Side-chain swaps in a nanobody against phage XkdN-like protein

Target, phage XkdN-like protein: MQEAFYKENAKAFRERECSIAPRFQRDGKEMLWKIRAISQAENAEIWKKSGEDPKRYESMVLAASVVFPDLKGADLQDSYGVMGAENLLEKMLTAGEFASLQEAVEAVNQ

Starting nanobody (numbered sequentially, not by an antibody scheme): QVQLVESGGGLVQAGGSLRLSCAASGFTVSKNSMYWYRQAPGKEREWVAAIIVPVNLTRYADSVKGRFTISRDNAKNTVYLQMNSLKPEDTAVYYCNVLLYSDEDGRPDYWGQGTQVTVSA

In silico complex, binder last:
């Protein structure tokens, strides 16, 4: 039935809570990250905004996929001395944590 | 230790085909975005193709789109660049590349030594 394809009848894009960086804790408990799939429209816009630079594009895709923590938060960015969510990820995460984020984002976009 | 070894370059006539290989060690190809770059004599190194892991997509520079295909064989830990309909302007040294982050070293890129592709008119 065609109505199943209407926006209001479709399930939302997939989201997952994931362990990305266990060293971020509150009250001794790890803060989980919330990761979402991106739409093809978002994907195309990010590619254009990256200046068609594949490495910048990848960082921007990763940043756009994160729902929590709020990488666009001014206070969070200021605490790392950066501007921009993709730059924040590169400053705040270890190489291993960054790789974990890449893997989680890949999984939700399947 | 991270290593990238390119092979498969050579001399080919315009319109021909070549397949380049990049054998990787010290990291897992299936879990990291992989890139091909090229550098012609007297020019800056330029990006050619990528496999971008977080979105499981390939991307190509406009100059090679439709002619080149990047792929990988995860069992062999190897990335390929299939180059079809080659033109003299494709003449360059082709490099395989991966970006692996390290807190101690900042942002180390790893590059192979390159493989020469020469396309004759």
């Amino acid at each position: 039935m065609q109505e199943a394809f209407y926006k209001e009848n479709a399930k939302a894009f997939r989201e997952r809570e994931c362990s990305i960086a266990p060293r971020f804790q509150r009250d001794g408990k790890e803060m989980l990250w919330k990761i979402r799939a991106i739409s093809q429209a978002e994907n195309a816009e990010i590619w254009k905004k990256s200046g068609e630079d594949p490495k910048r594009y990848e960082s921007m895709v990763l940043a756009a996929s994160v729902v929590f923590p709020d990488l666009k938060g001014a206070d969070l960015q200021d605490s790392y001395g950066v501007m921009g969510a993709e730059n924040l990820l590169e400053k705040m995460l270890t190489a291993g944590e960054f790789a974990s984020l890449q893997e989680a984002v890949e999984a939700v976009n399947q | 230790q991270v290593q990238l070894v390119e092979s498969g370059g050579g001399l080919v006539q315009a319109g021909g085909s070549l397949r380049l290989s990049c054998a990787a060690s010290g990291f897992t190809v299936s879990k990291n975005s992989m890139y091909w770059y090229r550098q012609a004599p007297g020019k800056e190194r330029e990006w050619v193709a990528a496999i971008i892991v977080p979105v499981n997509l390939t991307r190509y520079a406009d100059s090679v789109k439709g002619r080149f295909t990047i792929s990988r064989d995860n069992a062999k830990n190897t990335v390929y660049l299939q180059m079809n309909s080659l033109k003299p302007e494709d003449t360059a040294v082709y490099y395989c590349n991966v970006l692996l982050y390290s807190d101690e070293d900042g942002r180390p890129d790893y590059w192979g030594q390159g493989t020469q592709v020469t396309v004759s008119a």

All structures and effects described here were predicted, and none came from measurement.

Trial 1. Ile52Thr/Val53Pro/Pro54Leu altered CDR2 of the starting binder. Ile52 had rested against target Tyr57 and Glu58, and Val53 against Glu106, while binder Pro54 had touched target Glu58, Leu62 and Val105 and made a backbone hydrogen bond to Asn109. Predicted binding was greatly reduced, and no reliable complex emerged. A smaller, polar residue at 52 or a proline constraining the loop at 53 may have been responsible, but the swaps could not be separated.

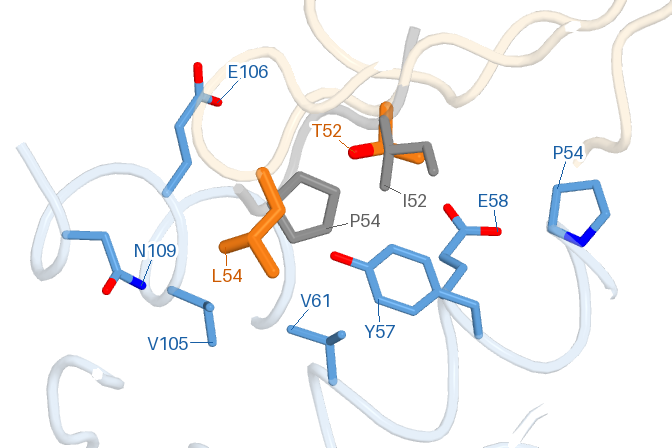
Pro54Leu and Ile52Thr near target Tyr57, Glu58 and Val105, with old side chains in gray, new ones in orange and target residues in blue. Throughout, dashed lines are the polar contacts of just the one model drawn; the text goes by what most predictions agree on, which may be fewer bonds.

Trial 2. Val53Arg/Asn56His replaced the CDR2 valine lying on target Glu106 and an asparagine that had no stable partner. Predicted binding was reduced. Arg53 formed a salt bridge with target Glu106 and a hydrogen bond to the Gln102 backbone, and His56 hydrogen-bonded to Glu106. However, binder Pro54 shifted toward target Val61 and Glu106, losing Glu58, Leu62 and Asn109. That displacement may have outweighed the polar gains.

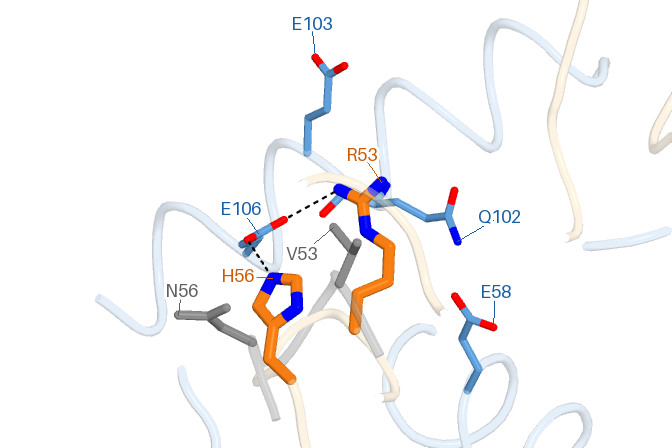
Val53Arg and Asn56His near target Gln102 and Glu106.

Trial 3. Lys31Met/Tyr35Asn changed CDR1, where Lys31 had only grazed target Glu103, whereas Tyr35 had lain against target Pro54 and Lys55 and hydrogen-bonded to Glu58. Predicted binding was sharply reduced, and the binder could not be placed with confidence. Loss of the tyrosine was the likelier cause, since asparagine has neither its ring nor its reach.

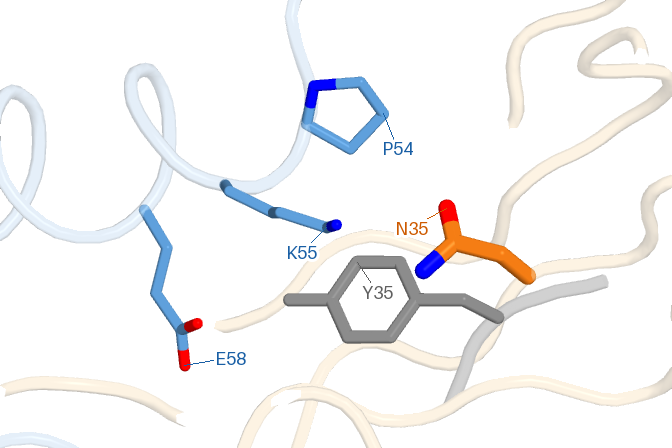
Tyr35Asn near target Pro54, Lys55 and Glu58.

Trial 4. Tyr35Phe/Asn97Tyr/Asp109Ser removed the hydroxyl that bonded to target Glu58, along with the CDR3 hydrogen bond (Asn97) and salt bridge (Asp109) to target Lys55. The result was a large reduction in predicted binding, with no dependable pose. Keeping a ring at 35 was not enough in this combination, perhaps because these adjacent target charges had lost polar partners together.

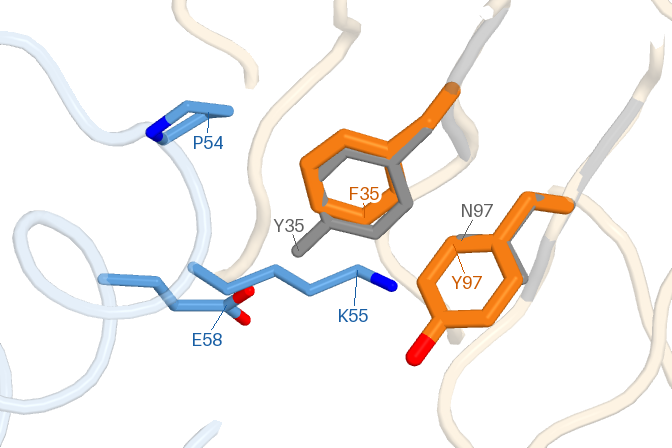
Tyr35Phe and Asn97Tyr near target Lys55 and Glu58, with the variant overlaid on the earlier design's pose.

Trial 5. Val53Arg/Pro54Leu/Asp109Glu changed the valine on target Glu106, the proline on target Glu58, Leu62 and Val105, and the aspartate paired with target Lys55. Predicted binding improved, and this design replaced the starting one as the running best. Leu54 spread across target Glu58, Val61, Leu62, Gln102 and Val105, although binder Val55 lost Val61. Arg53 bonded to target Gln102 and paired with Glu106, and Glu109 kept the Lys55 salt bridge. Leucine probably filled the largely nonpolar patch better than proline, with arginine complementing its acidic edge, though no swap was isolated.

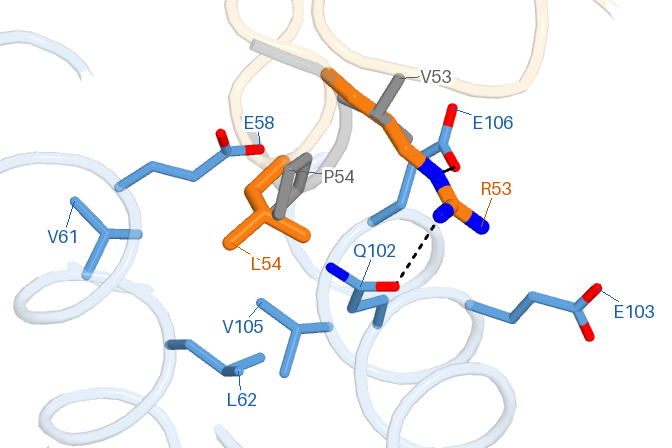
Pro54Leu and Val53Arg near target Val61, Leu62, Gln102, Val105 and Glu106.

Trial 6. Leu54His/Asn56Tyr/Tyr101Trp put new rings in place of the leucine on that patch, the asparagine brushing target Gln110 and the CDR3 tyrosine against target Phe98. Predicted binding was greatly reduced, and no trustworthy arrangement was found. A polar histidine plausibly suited the valine and leucine surface poorly, but either of the other enlarged side chains could also have caused crowding.

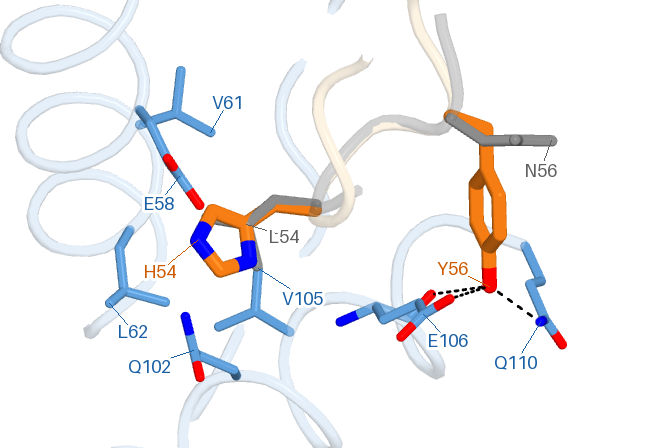
Leu54His and Asn56Tyr near target Val61, Leu62, Val105 and Gln110.

Trial 7. Ser33Arg/Arg53Lys replaced the CDR1 serine hydrogen-bonded to target Glu58 and the arginine engaging target Gln102 and Glu106. A steep reduction in predicted binding followed, leaving the pose uncertain. Lysine preserved the charge at 53, so suspicion fell more on Arg33, which may have been too large for the serine's space despite the nearby acid.

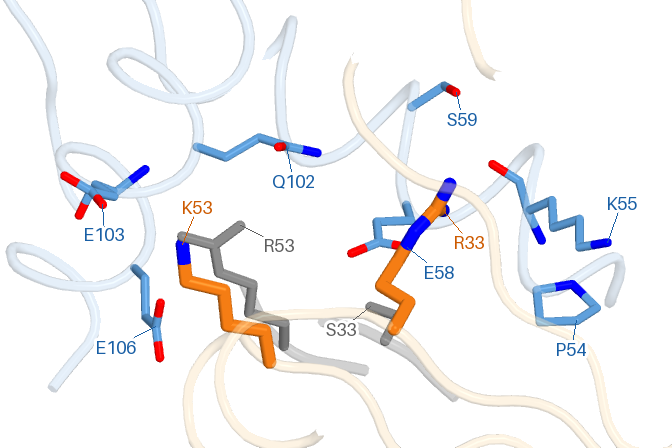
Arg53Lys and Ser33Arg near target Glu58, Gln102 and Glu106, with the variant overlaid on the earlier design's pose.

Trial 8. Leu54Asn/Asn97Asp exchanged the leucine covering target Val61, Leu62 and Val105 and the asparagine bonded to target Lys55. Predicted binding was much reduced. Asp97 made a salt bridge to target Lys55, which framework Tyr37 also hydrogen-bonded. Asn54 bonded to the target Glu58 backbone but otherwise retained only Leu62, and Arg53 lost its hydrogen bond to Gln102. The added polar contacts apparently could not replace the lost hydrophobic cover.

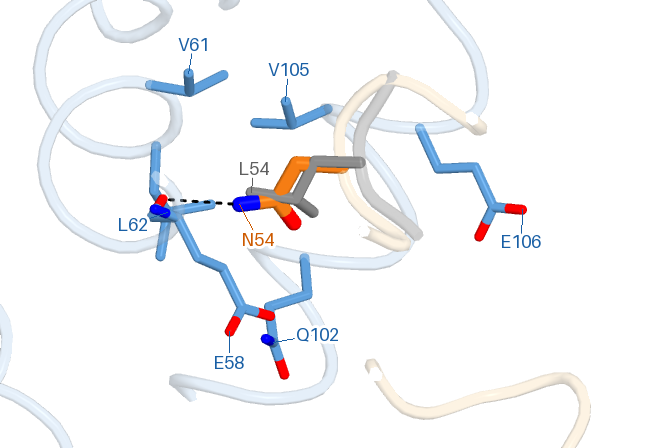
Leu54Asn near target Glu58, Val61, Leu62 and Val105.

Trial 9. Leu57Ile/Asp105Ile changed a CDR2 leucine in faint contact with target Asn43 and Tyr57, and a CDR3 aspartate with no lasting contact. Predicted binding was essentially unchanged, so the trial 5 design remained the running best. Ile57 settled against target Tyr57 and binder Val55 reached target Asn109, while Ile105 found no partner. These gains were probably too peripheral to matter.

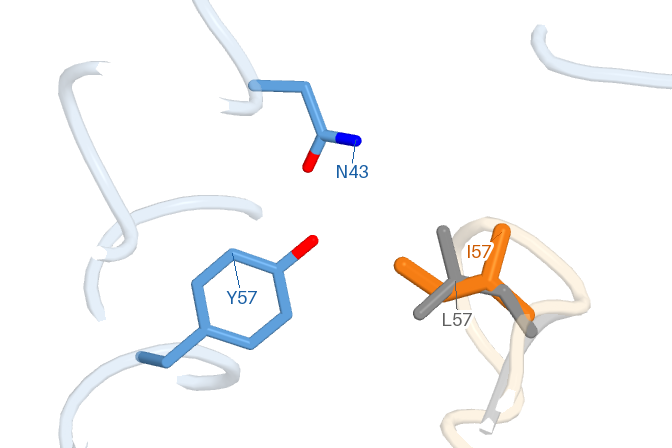
Leu57Ile near target Asn43 and Tyr57.

Trial 10. Asn56His/Leu57Val altered two CDR2 residues that had only skimmed the target, the first at Gln110 and the second at Asn43 and Tyr57. Predicted binding was improved, and both swaps joined the running best. His56 lay against target Glu106, Asn109 and Gln110 and hydrogen-bonded to the Glu106 backbone. Val57 remained marginal, binder Arg59 gained packing on target Tyr57, and Arg53 lost its Gln102 hydrogen bond. The histidine, able both to pack and to bond at this polar end of the helix, was the likelier contributor. Its different showing in trial 2 suggested a dependence on neighbors such as Leu54.

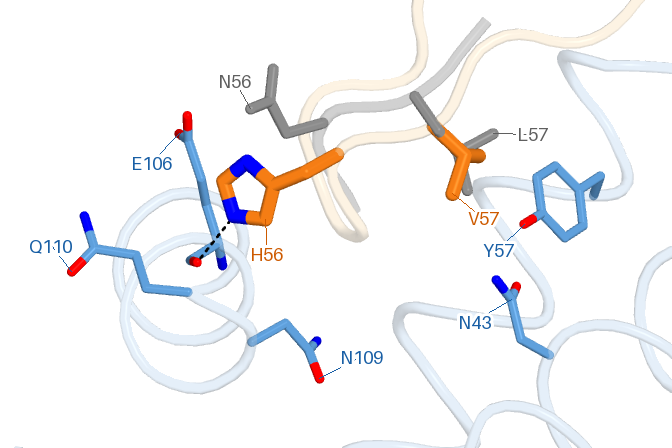
Asn56His and Leu57Val near target Tyr57, Glu106, Asn109 and Gln110.

Trial 11. Leu54Ile/Val55Thr changed the leucine on the nonpolar patch and the adjacent valine, which had touched target Ile38, Tyr57 and Asn109. Predicted binding was strongly reduced. Ile54 kept the leucine's partners, and Thr55 hydrogen-bonded to target Tyr57 and touched Val61. Binder Arg59, however, lost target Tyr57, and His56 lost Asn109. Altered branching or the added hydroxyl may have disturbed the loop, but the contacts did not fully explain so large an effect.

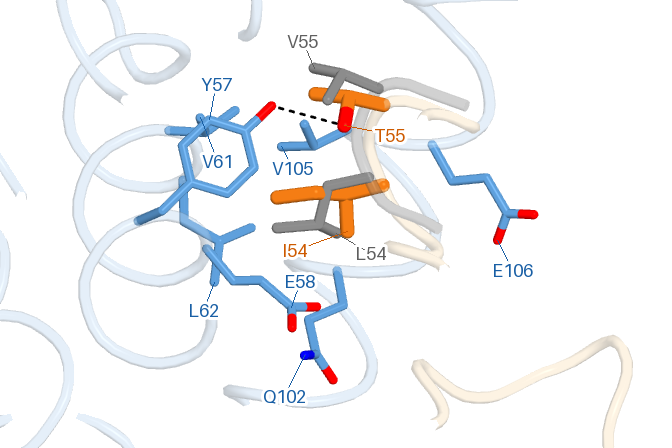
Leu54Ile and Val55Thr near target Tyr57, Val61, Leu62 and Val105.

Trial 12. Arg59Asn/Leu99Ser shortened the CDR2 arginine that lay on target Trp47 and Tyr57, hydrogen-bonding to the latter, and the CDR3 leucine that leaned on target Lys55. The pair reduced predicted binding. Asn59 retained only target Trp47, and Ser99 traded packing for a hydrogen bond to Lys55. Asparagine was probably too short to span both aromatic rings, and the lost leucine surface may have added to the cost.

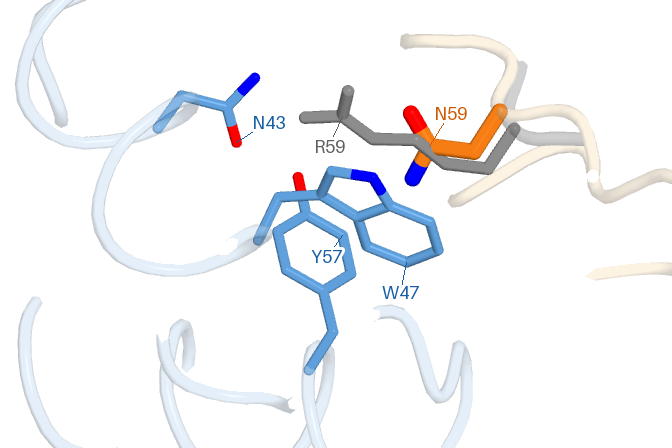
Arg59Asn near target Asn43, Trp47 and Tyr57.

Trial 13. Ile52Tyr/Glu109Trp replaced the isoleucine against target Tyr57 and Glu58 and the glutamate paired with target Lys55. Here predicted binding was reduced. Tyr52 kept its neighbors and added packing and a hydrogen bond to the backbone of target Pro54, while Trp109 touched Lys55 without balancing its charge. Binder Val55 lost target Tyr57, and His56 lost Asn109 and its Glu106 backbone bond. Both the missing salt bridge and a nudged CDR2 were plausible causes.

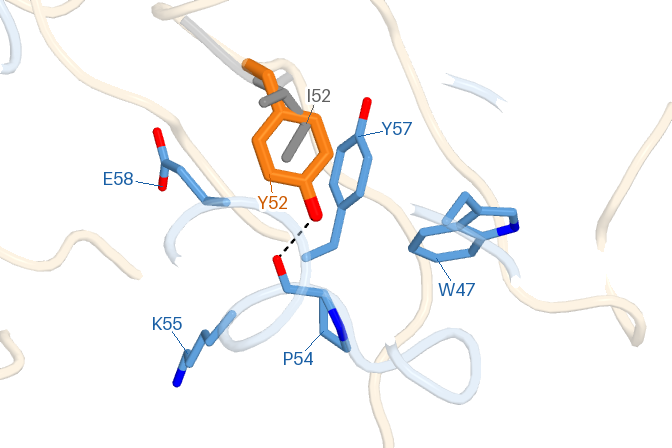
Ile52Tyr near target Pro54, Tyr57 and Glu58.

Trial 14. Arg107Lys/Pro108Arg changed two CDR3 residues, neither of which had consistently touched the target. Predicted binding improved, making this the running best. Lys107 formed a salt bridge with target Glu90, whereas Arg108 had no stable partner. Binder Asp103 gained a hydrogen bond to the target Gly96 backbone, and Arg53 packed against Gln102. Because arginine carries the same charge as lysine, the gain may have come from geometry, with removal of the proline letting the loop settle differently.

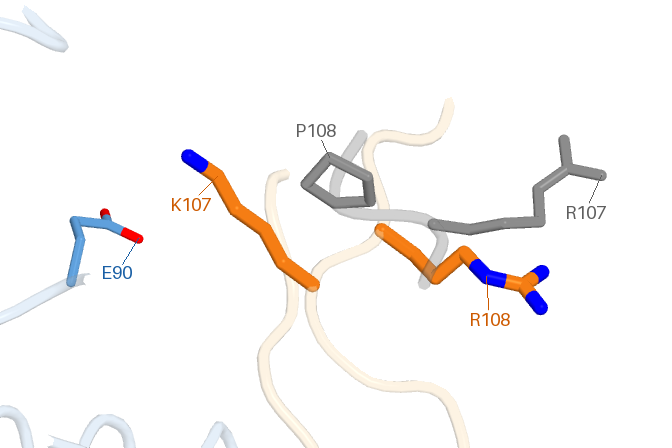
Arg107Lys and Pro108Arg near target Glu90, with the earlier binder overlaid on the variant's pose.

Trial 15. Val57Phe/Tyr101Glu exchanged the valine at the fringe of target Asn43 and Tyr57 and the tyrosine lying across target Ala95, Phe98, Ala99 and Gln102. Predicted binding was reduced. Phe57 only grazed target Asn43, Glu101 kept just Ala95 and Phe98, and Asp103 lost its Gly96 bond. A charged side chain was probably a poor substitute for a ring on this mostly nonpolar stretch.

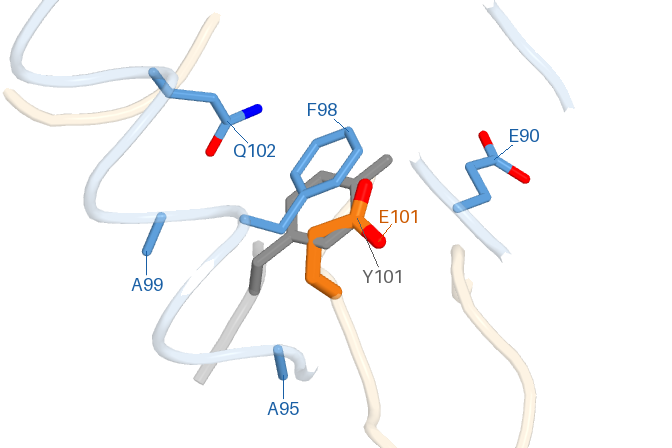
Tyr101Glu near target Ala95, Phe98, Ala99 and Gln102.

Trial 16. Arg53His/Asp103Ser replaced the arginine that lay on target Gln102 and paired with Glu106, and the aspartate bonded to the target Gly96 backbone. Predicted binding stayed about the same, and the swaps were not kept. His53 touched target Glu106 without a salt bridge, and Ser103 was scarcely in contact with Gly96. New hydrogen bonds from His56 to target Glu106 and from Tyr101 to target Glu90 may have compensated.

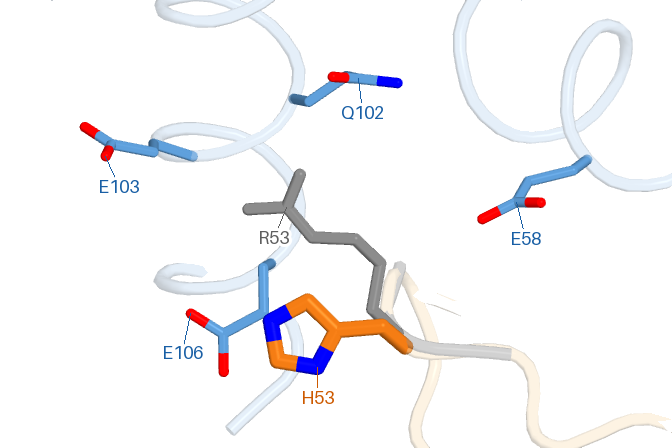
Arg53His near target Gln102 and Glu106.

Trial 17. Ser33His/Asp103Glu enlarged the serine bonded to target Glu58 and the aspartate bonded to target Gly96. The outcome was reduced predicted binding. Glu103 kept its bond and added one to target Thr94, but His33 merely pressed against Glu58. Loss of the serine's hydrogen bond was the likelier cause, consistent with trial 7.

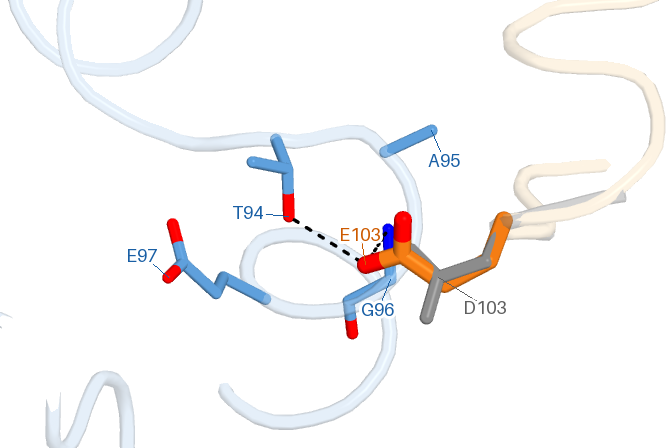
Asp103Glu near target Thr94 and Gly96.

The best design overall was that of trial 14, carrying Val53Arg/Pro54Leu/Asn56His/Leu57Val/Arg107Lys/Pro108Arg/Asp109Glu. Its predicted binding was greatly improved over the start, and its interface was modeled with confidence.

Final nanobody: QVQLVESGGGLVQAGGSLRLSCAASGFTVSKNSMYWYRQAPGKEREWVAAIIRLVHVTRYADSVKGRFTISRDNAKNTVYLQMNSLKPEDTAVYYCNVLLYSDEDGKREYWGQGTQVTVSA

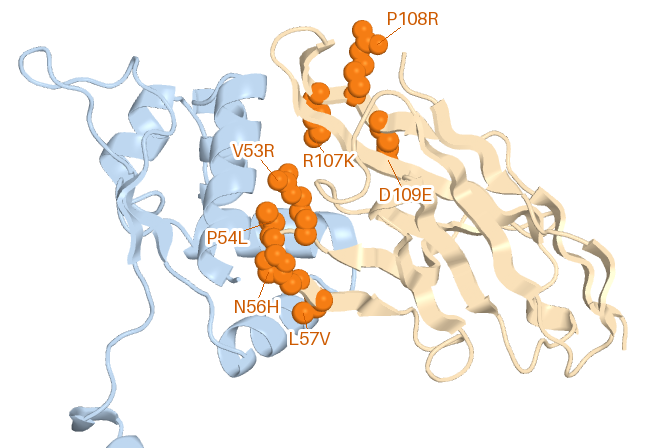
The whole final complex, with the target in pale blue, the binder in pale orange and side chains that differ from the start as orange spheres.

Although every trial combined swaps, the predictions favored a consistent pattern. In CDR2, they favored Leu54 on the patch formed by target Val61, Leu62 and Val105, flanked by nonpolar Ile52 and Val55 against target Tyr57. His56 suited target Glu106, Asn109 and Gln110, and the long Arg59 spanned target Trp47 and Tyr57, with the binder's framework Trp47 also lying on the target tryptophan. In CDR3, the Tyr101 ring covered target Ala95, Phe98 and Ala99.

Around this packing, the predictions favored partners for the target's charges: the hydroxyls of Ser33 and Tyr35 for Glu58, Asn97 and an acid at 109 for Lys55, Lys107 for Glu90, and Arg53 for Glu106, although histidine was tolerated at 53 in one pairing. Binder positions 57 and 105 seemed to contribute little. The designs to avoid, by these predictions, were those with bulk at 33, loss of Tyr35, a polar residue at 54, isoleucine and threonine together at 54 and 55, a short side chain at 59, an acid at 101 or loss of the acid at 109. New hydrogen bonds generally did not repay the loss of existing packing.